# Walking a nanobody across the surface of a folate-pathway kinase

The surface this nanobody covers is a mixed patch. Its middle is greasy, with target residues L33, L58 and H60 on neighbouring strands and A106 and L110 on a helix. Around that sit polar and charged groups: N3, D31 and N34 on strands, K107 on the helix, and the exposed backbone of V30, L33, N104, A106 and K107. A good binder has to fill the greasy part and satisfy the polar rim.

The target is 2-amino-4-hydroxy-6-hydroxymethyldihydropteridine pyrophosphokinase from Oceanospirillaceae, an enzyme of folate biosynthesis. The binder is a 119-residue VHH. Nothing here was measured in a lab: the structures and the binding effects are all computational predictions.

Target sequence: MMNYYLIGLGSNIQPERNITMARKEIAQHVDILNHSPVLINPPCGHTFQFTFHNQILLIHSLQTATDLKAVFEAIEVRLGREAKCPERRFKDRPIDIDILTQANTAKDALSTALKETYNQTIMQDWKIATAY

Starting binder sequence: QVQLVESGGGLVQPGGSLRLSCAASGSDFIFQIMGWYRQAPGEQRESVASMSSKGRASYADSVKGRFTISRDNAKNTVALQMNSLKPEDTAVYYCHAFLLLRGGNAEYWGQGTQVTVSS

The two are predicted to dock like this:
């Protein structure tokens, strides 16, 4: 049974608020064991003036990955309705919540190679922040 | 140093019961996760049961309804009540704990206790 997950959070609409609220919502359904520092990317392009924030959570849960995905999709929908941006439609998703890995132990979850460059950067920074 | 010490293993007949206990020493912190893994000869180590500090329990399908995990956070102990034991439950059982320290994520393992269910 695989009870440990890495969960990716991403937001470029009210990102401090939405990432904080996402963690609070997620904590109602799972045990959040640790969270990474937030990676902050500068905005790009003239249409969007919003900083992108990314964070990874280490969680523990009894639920299957399928059930967790459904929980996270519901959270994305709720937070998307509350976070509005004039340059975006109201149905845009200002928070993304993704299952990045699942594993039998926390060590195995934390050791799994991640695909996205920003997640790789977070994991590297997370190691430096916790090596202390 | 954090050290996990298991007890309660042994030989039991099919249908019998055993209670495993694990005590942590060397830490004043409550572990975020404590639990049990097992490994039979030639098999991969597998999670059997785990419990968060908030009381959320998890069980492998193969033991659900027969095993009950419990914790005492004040004593930093975890126990596994194993009922209706089967020969397939024969394995070395390992205590496991997860703790977030200021210096990072830490996992700890006990040395293991043998459980043998003799047909």
């Amino acid at each position: 049974m695989m009870n440990y997950y890495l969960i990716g959070l991403g937001s470029n609409i009210q990102p401090e608020r939405n990432i904080t609220m996402a963690r609070k919502e997620i904590a109602q359904h799972v045990d959040i064991l640790n969270h990474s520092p937030v990676l902050i990317n500068p905005p790009c392009g003239h249409t969007f003036q919003f900083t992108f924030h990314n964070q990874i959570l280490l969680i523990h849960s009894l639920q299957t990955a399928t059930d967790l995905k459904a929980v996270f999709e519901a959270i994305e929908v709720r937070l998307g309705r509350e976070a509005k941006c004039p340059e975006r439609r109201f149905k845009d998703r200002p928070i993304d919540i993704d299952i990045l890995t699942q594993a039998n132990t926390a060590k195995d979850a934390l050791s799994t190679a991640l695909k996205e460059t920003y997640n790789q950067t977070i994991m590297q920074d997370w190691k430096i922040a916790t090596a202390y | 140093q954090v050290q996990l010490v298991e007890s309660g293993g042994g030989l039991v007949q099919p249908g019998g019961s055993l209670r495993l206990s694990c005590a942590a020493s060397g830490s004043d912190f409550i572990f975020q996760i404590m639990g049990w893994y097992r490994q039979a000869p030639g098999e991969q180590r597998e999670s059997v049961a785990s419990m968060s500090s908030k009381g959320r329990a998890s069980y492998a399908d193969s033991v659900k309804g027969r095993f009950t995990i419990s914790r005492d956070n004040a004593k930093n102990t975890v126990a596994l009540q194993m009922n209706s034991l089967k020969p397939e439950d024969t394995a070395v059982y390992y205590c496991h704990a997860f703790l977030l320290l200021r210096g990072g994520n830490a996992e700890y393992w006990g040395q293991g206790t043998q459980v043998t269910v003799s047909s």

Numbering is sequential along each chain, so it will not match the usual antibody schemes.

In the starting model, CDR1 places I33 against target L33 and H60, while Q32 hydrogen-bonds to the backbone of target L33. In CDR2, R56 forms a salt bridge with target D31, S52 hydrogen-bonds to the same residue, and S58 reaches target N3 and L62. CDR3 supplies F98 in the greasy middle, L100 and N105 near target N34, and E107 at the backbone of target A106 and K107. This design is the first baseline.

## S58E

The first candidate changed S58, in CDR2, to glutamate, and is predicted to be neutral. The serine had hydrogen-bonded to target N3 and touched L62. E58 gave up N3, packed against target S61 and L62, and hydrogen-bonded to the backbone of L62. It also put a negative charge near target D31, which carries the same charge. The new contacts and that repulsion may roughly cancel. The baseline stayed as it was.

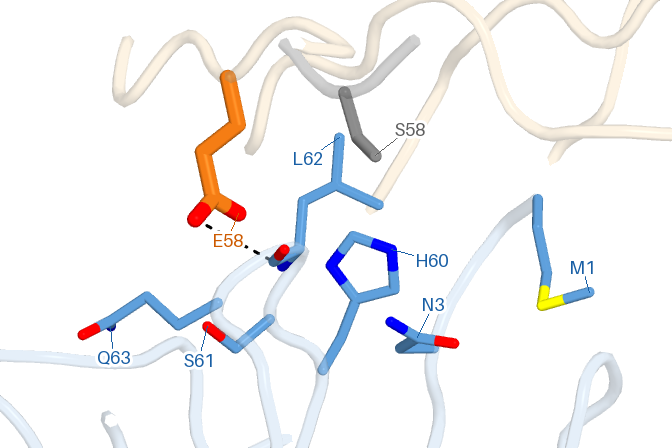
Close-up of S58E, with the old side chain in gray, the new one in orange and target residues, including N3, S61 and L62, in blue. Dashes in these pictures mark polar contacts in a single prediction; the text follows the consensus of the predictions, so the two can differ.

## N105Q

Lengthening N105 in CDR3 to glutamine is also expected to be neutral. Asparagine had hydrogen-bonded to target N34 and rested on L110, and glutamine did both of those things too. The two side chains share the same amide group and differ only in length, which probably explains why so little moved. The starting design remained the baseline.

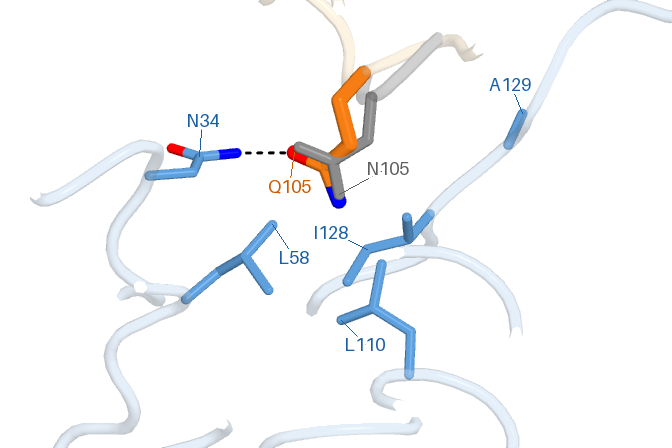
Close-up of N105Q beside target residues N34, L58, L110, I128 and A129.

## Y59F

This candidate removed the hydroxyl from Y59 in CDR2, and in silico it performed on a par with the baseline. Y59 had only grazed target M1, and F59 made no lasting contact with the target at all. A side chain with so little to do at the interface likely had little to lose. The change was not carried forward.

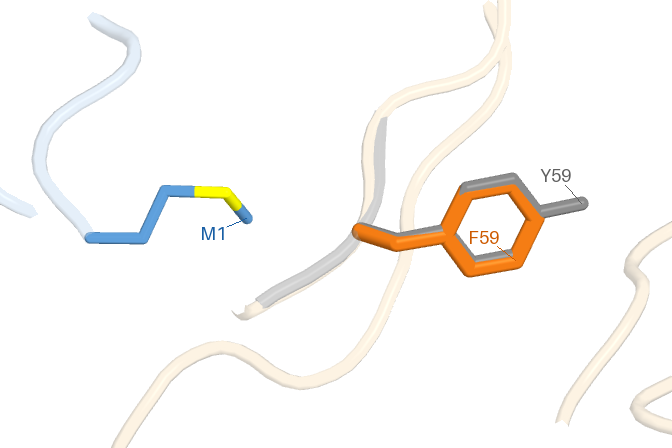
Close-up of Y59F near target residue M1.

## F98Y/N105Y

Two CDR3 positions became tyrosine together, and the pair is predicted to be beneficial, so it became the new baseline. Y98 kept the contacts F98 had, with target L33, L58 and A106. The larger difference was at 105. There, N105 had held target N34 and L110, whereas Y105 spread over A106, K107, L110, I128, A129 and T130, and its backbone paired with that of A129 and A131. Elsewhere, S47 gained a hydrogen bond to target N3 as S58 lost its own, and L101 touched A131.

A broad aromatic ring covering more surface is a plausible reason for the gain. Still, the two changes were never separated, so the credit belongs to the pair.

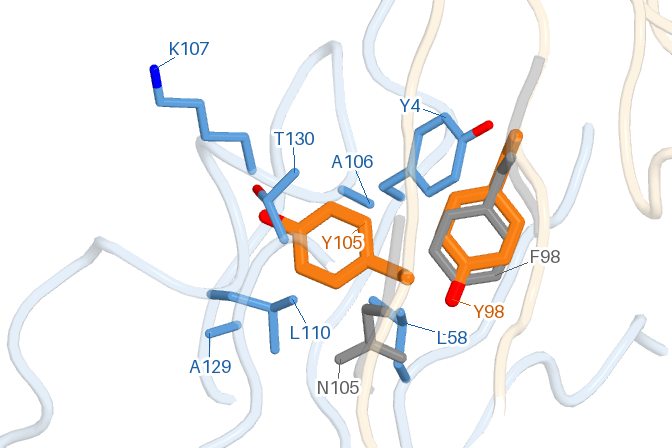
Close-up of F98Y and N105Y with target residues Y4, L58, A106, K107, L110, A129 and T130.

## I33F/S58D

Next came phenylalanine at I33 in CDR1 together with aspartate at S58 in CDR2, a combination predicted to be strongly deleterious. In the baseline, I33 packed on target L33 and H60, and S58 sat against L62. With both changes in place, the model could not settle on a reliable placement for the binder, so there are no new contacts to interpret. Phenylalanine is bulkier than isoleucine and may not fit the same space, while aspartate adds negative charge on the side facing target D31. Which of the two did the damage is unknown. The double-tyrosine design stayed the baseline.

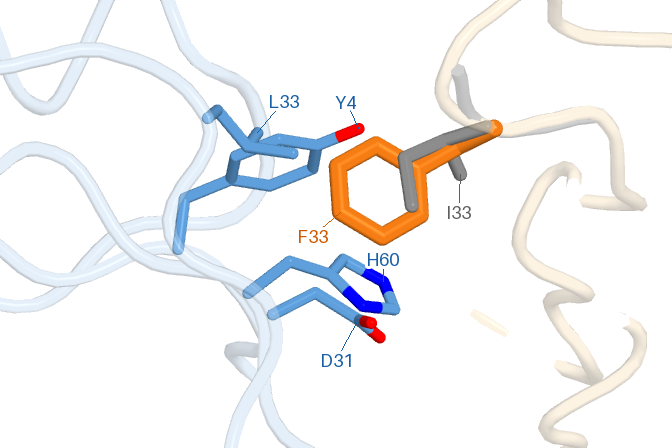
Close-up of I33F, laid onto the earlier design's pose, with target residues Y4, D31, L33 and H60.

## E107W

Replacing E107, near the end of CDR3, with tryptophan is expected to give a far weaker binder. The glutamate side chain had hydrogen-bonded to the backbone of target A106 and K107 while resting on A106. With W107, the predicted complex lost its definition. Tryptophan is much larger and has no carboxylate, so it probably cannot stand in for those hydrogen bonds. The baseline did not move.

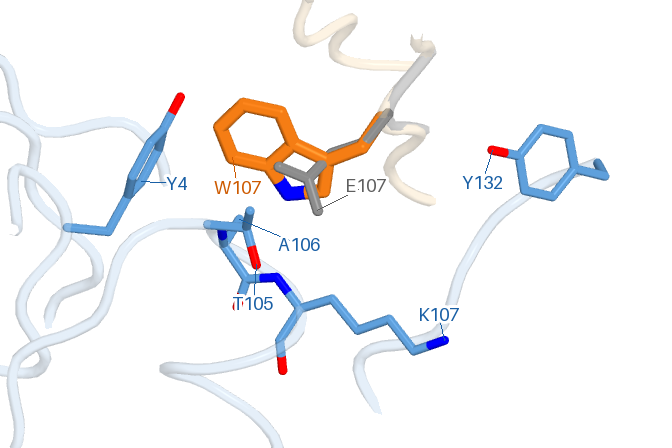
Close-up of E107W, laid onto the earlier design's pose, with target residues Y4, T105, A106, K107 and Y132.

## Q32N/I33Y

This candidate altered two neighbours in CDR1, and it underperforms the baseline in silico by a wide margin. Q32 had hydrogen-bonded to the backbone of target L33 and packed on it, and I33 had covered L33 and H60. Afterwards no trustworthy arrangement of the two proteins emerged. Asparagine is shorter than glutamine and may fall short of that backbone, while tyrosine brings extra size and a hydroxyl to a greasy contact. The changes came together, so the blame cannot be divided, and neither was kept.

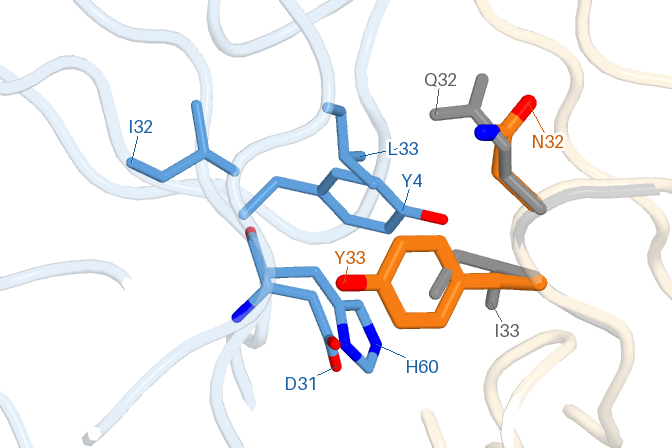
Close-up of Q32N and I33Y, laid onto the earlier design's pose, with target residues Y4, D31, I32, L33 and H60.

## E107A

Cutting E107 back to alanine is likewise predicted to be strongly deleterious. The contacts at stake were the same: hydrogen bonds to the backbone of target A106 and K107, and packing on A106. Again the model gave no dependable pose. Alanine is small where tryptophan was large, yet both lack the carboxylate, which suggests that this group matters more here than size. The baseline was unchanged.

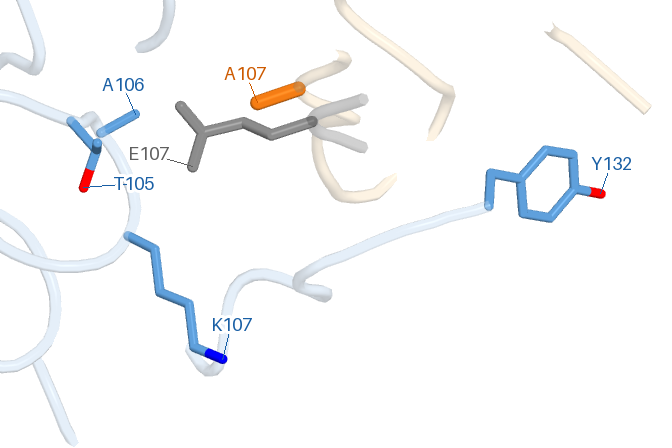
Close-up of E107A with target residues T105, A106, K107 and Y132.

## G104K

Putting lysine at G104 in CDR3 is predicted to be neutral. The glycine had only brushed target N34, I128 and A129. K104 lay against T130, A131 and Y132, but L101 let go of A131 at the same time. The exchange of one contact for others may explain the flat result, although the contacts alone do not prove it. Glycine stayed in the baseline.

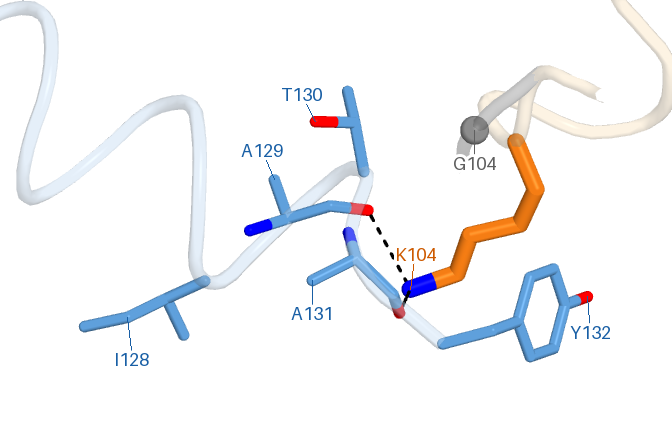
Close-up of G104K with target residues I128, A129, T130, A131 and Y132.

## L100R

Arginine in place of L100, in CDR3, outperforms the baseline in silico, and the change was carried forward. Leucine had packed on target N34 without being able to hydrogen-bond through its side chain. R100 kept the packing and added a hydrogen bond to N34, at the cost of L101's contact with A131. A polar partner for a polar asparagine is the likely source of the improvement.

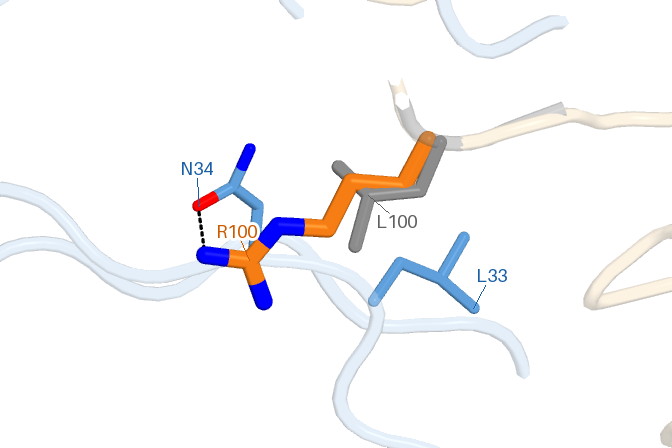
Close-up of L100R with target residues L33 and N34.

## S58E, on the new baseline

The glutamate at S58 was tried again, now alongside Y98, R100 and Y105, and this time it is predicted to be beneficial. By now S58 touched only target L62, so there was no N3 hydrogen bond to give up. E58 packed on S61 and L62 and hydrogen-bonded to S61 and to the backbone of L62, though it still sat near the like-charged D31. H96 also picked up a hydrogen bond to target Y4, and Y98 packed on Y4, while Q32 lost its hydrogen bond to the backbone of L33.

With less to lose and one more hydrogen bond to gain, the better result in this setting is reasonable. E58 joined the baseline.

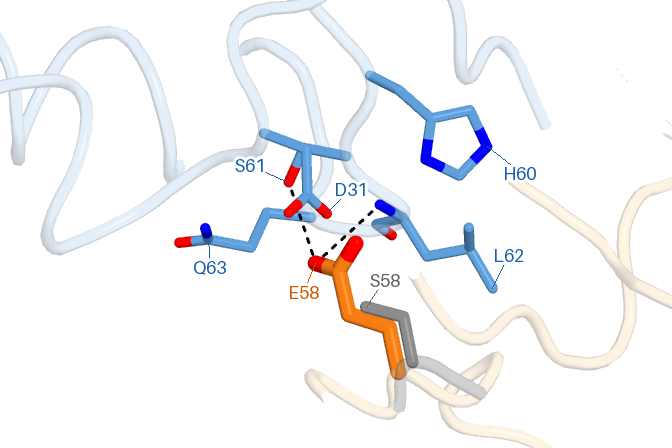
Close-up of S58E in the later design with target residues D31, H60, S61, L62 and Q63.

## Q32N/S50E

Asparagine at Q32 in CDR1, combined with glutamate at S50 in CDR2, is expected to be a much weaker binder. Both original residues had only light contact with the target, Q32 with L33 and S50 with H60 and L62, so lost contacts hardly account for so large a drop. The complex was no longer modelled with any certainty. One possibility is that E50 crowds the interface and adds negative charge to a loop that already carries E58, but the pair was not split. The baseline held.

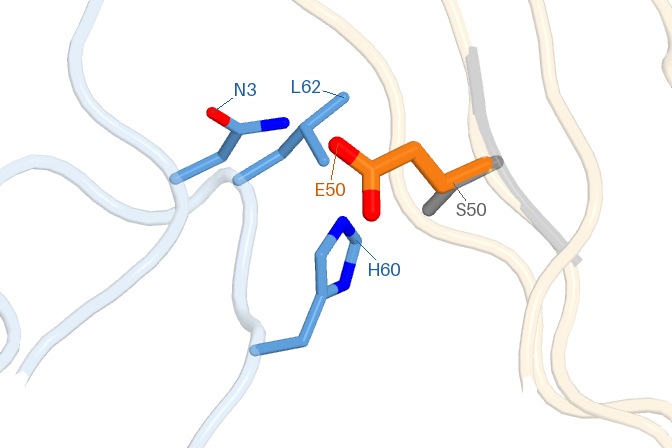
Close-up of S50E, laid onto the earlier design's pose, with target residues N3, H60 and L62.

## R56S

Changing R56 in CDR2 to serine is predicted to be strongly deleterious. The arginine had formed a salt bridge with target D31, hydrogen-bonded to the backbone of H29 and packed on V30. With S56, the pose could not be modelled reliably. Serine is short and uncharged, so it cannot replace the salt bridge, and this single change ties the loss to R56 itself. The arginine stayed.

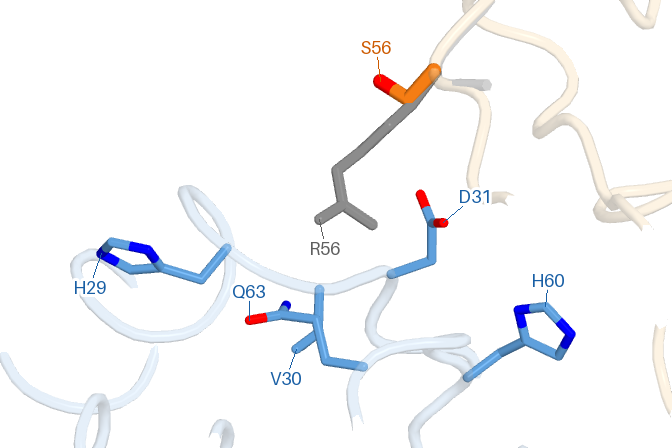
Close-up of R56S, laid onto the earlier design's pose, with target residues H29, V30, D31, H60 and Q63.

## D28S/F29S

Two CDR1 residues, D28 and F29, became serine with a predicted effect of essentially nil. Neither had a lasting contact with the target before or after, though L101 did regain A131. Positions this far from the interface would be expected to tolerate such swaps. The baseline was kept.

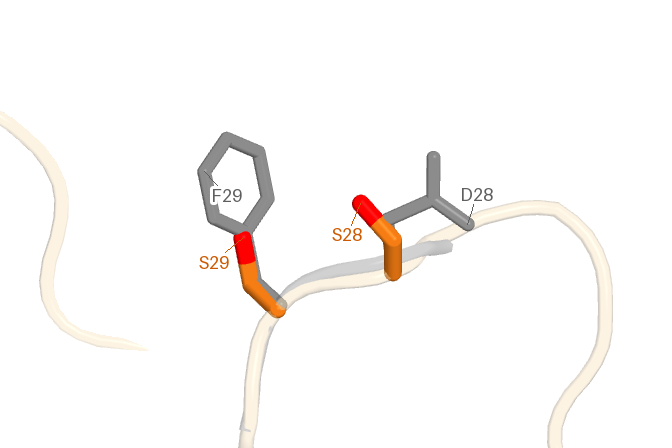
Close-up of D28S and F29S, where no target residue is close enough to be drawn.

## F29S/L99Q

Serine at F29 was then paired with glutamine at L99 in CDR3, and this candidate too is predicted to be neutral. Neither position touched the target in either version. H96 lost its hydrogen bond to target Y4, evidently without much consequence for the prediction. Nothing was carried forward.

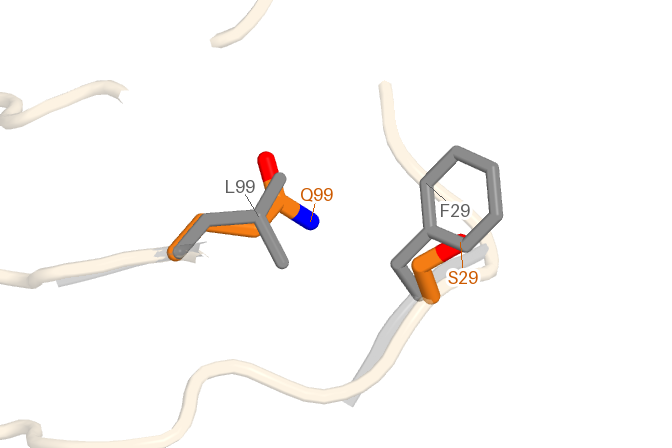
Close-up of F29S and L99Q, where no target residue is close enough to be drawn.

## Y98L/R100F

Leucine at Y98 and phenylalanine at R100, both in CDR3, are together predicted to be strongly deleterious. Y98 had packed on target Y4, L33, L58 and A106, and L98 kept only Y4 and A106. R100 had hydrogen-bonded to N34. F100 could not, although it packed on L33, N34, L58 and I128.

Contacts in CDR1 and CDR2 suffered too: I33 left D31, and R56 left V30. More greasy contact at 100 evidently did not compensate, perhaps because the polar link to N34 was gone. The two effects cannot be separated, and the baseline remained in place.

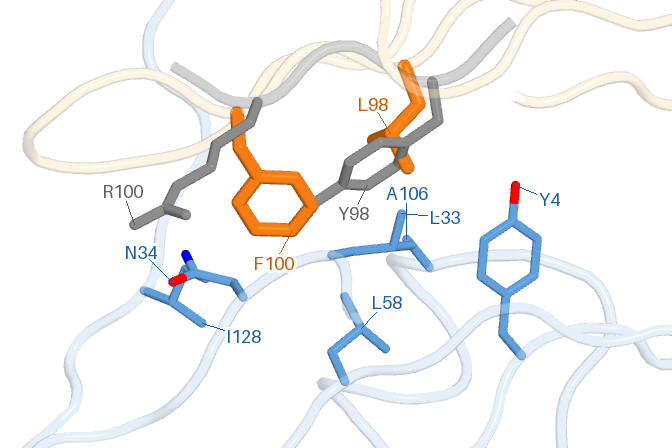
Close-up of Y98L and R100F with target residues Y4, L33, N34, L58, A106 and I128.

## D28S

Serine at D28 alone is predicted to be neutral. The residue made no steady contact with the target in either form, which fits the earlier result for the D28S/F29S pair. The baseline was not replaced.

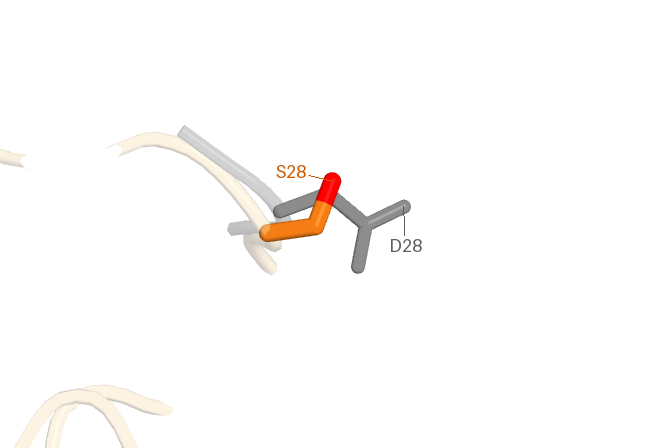
Close-up of D28S, where no target residue is close enough to be drawn.

## The best design

The best candidate overall carries S58E, F98Y, L100R and N105Y, and is predicted to be a far stronger binder than the starting design. Its modelled interface is confident.

Final binder sequence: QVQLVESGGGLVQPGGSLRLSCAASGSDFIFQIMGWYRQAPGEQRESVASMSSKGRAEYADSVKGRFTISRDNAKNTVALQMNSLKPEDTAVYYCHAYLRLRGGYAEYWGQGTQVTVSS

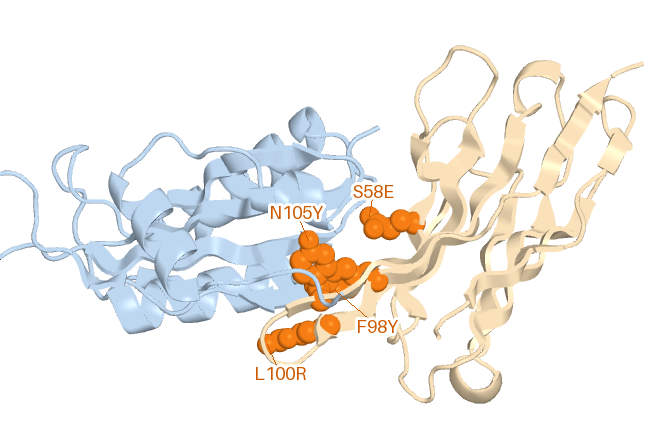
The whole final complex, with the target in pale blue, the binder in pale orange and the side chains that differ from the start as orange spheres.

## What this target wants from a binder

The predictions favor keeping two charged anchors. R56 should stay a long, positive side chain, because it pairs with target D31 and serine failed there. E107 should stay glutamate, because its side chain holds the backbone of target A106 and K107, and neither a small nor a large uncharged replacement was tolerated.

In CDR3, position 100 favors a side chain that can hydrogen-bond to target N34, as arginine does. Position 105 appears to suit a broad aromatic that reaches from the helix to target I128, A129 and T130, while a longer amide gained nothing. Position 98 seems to want an aromatic ring over target L33, L58 and A106. The evidence at 98 and 105 is softer, since tyrosine arrived at both together and leucine at 98 was tested only alongside R100F.

At 58, glutamate can reach target S61 and L62, but its benefit depended on the rest of the design. In CDR1, the safer choice is to leave I33 and Q32 alone: every candidate that altered them fell far behind, though always in combination with another change. The same caution applies to a negative charge at S50. Positions 28, 29 and 99 make no steady contact with the target, and changes there are expected to matter little.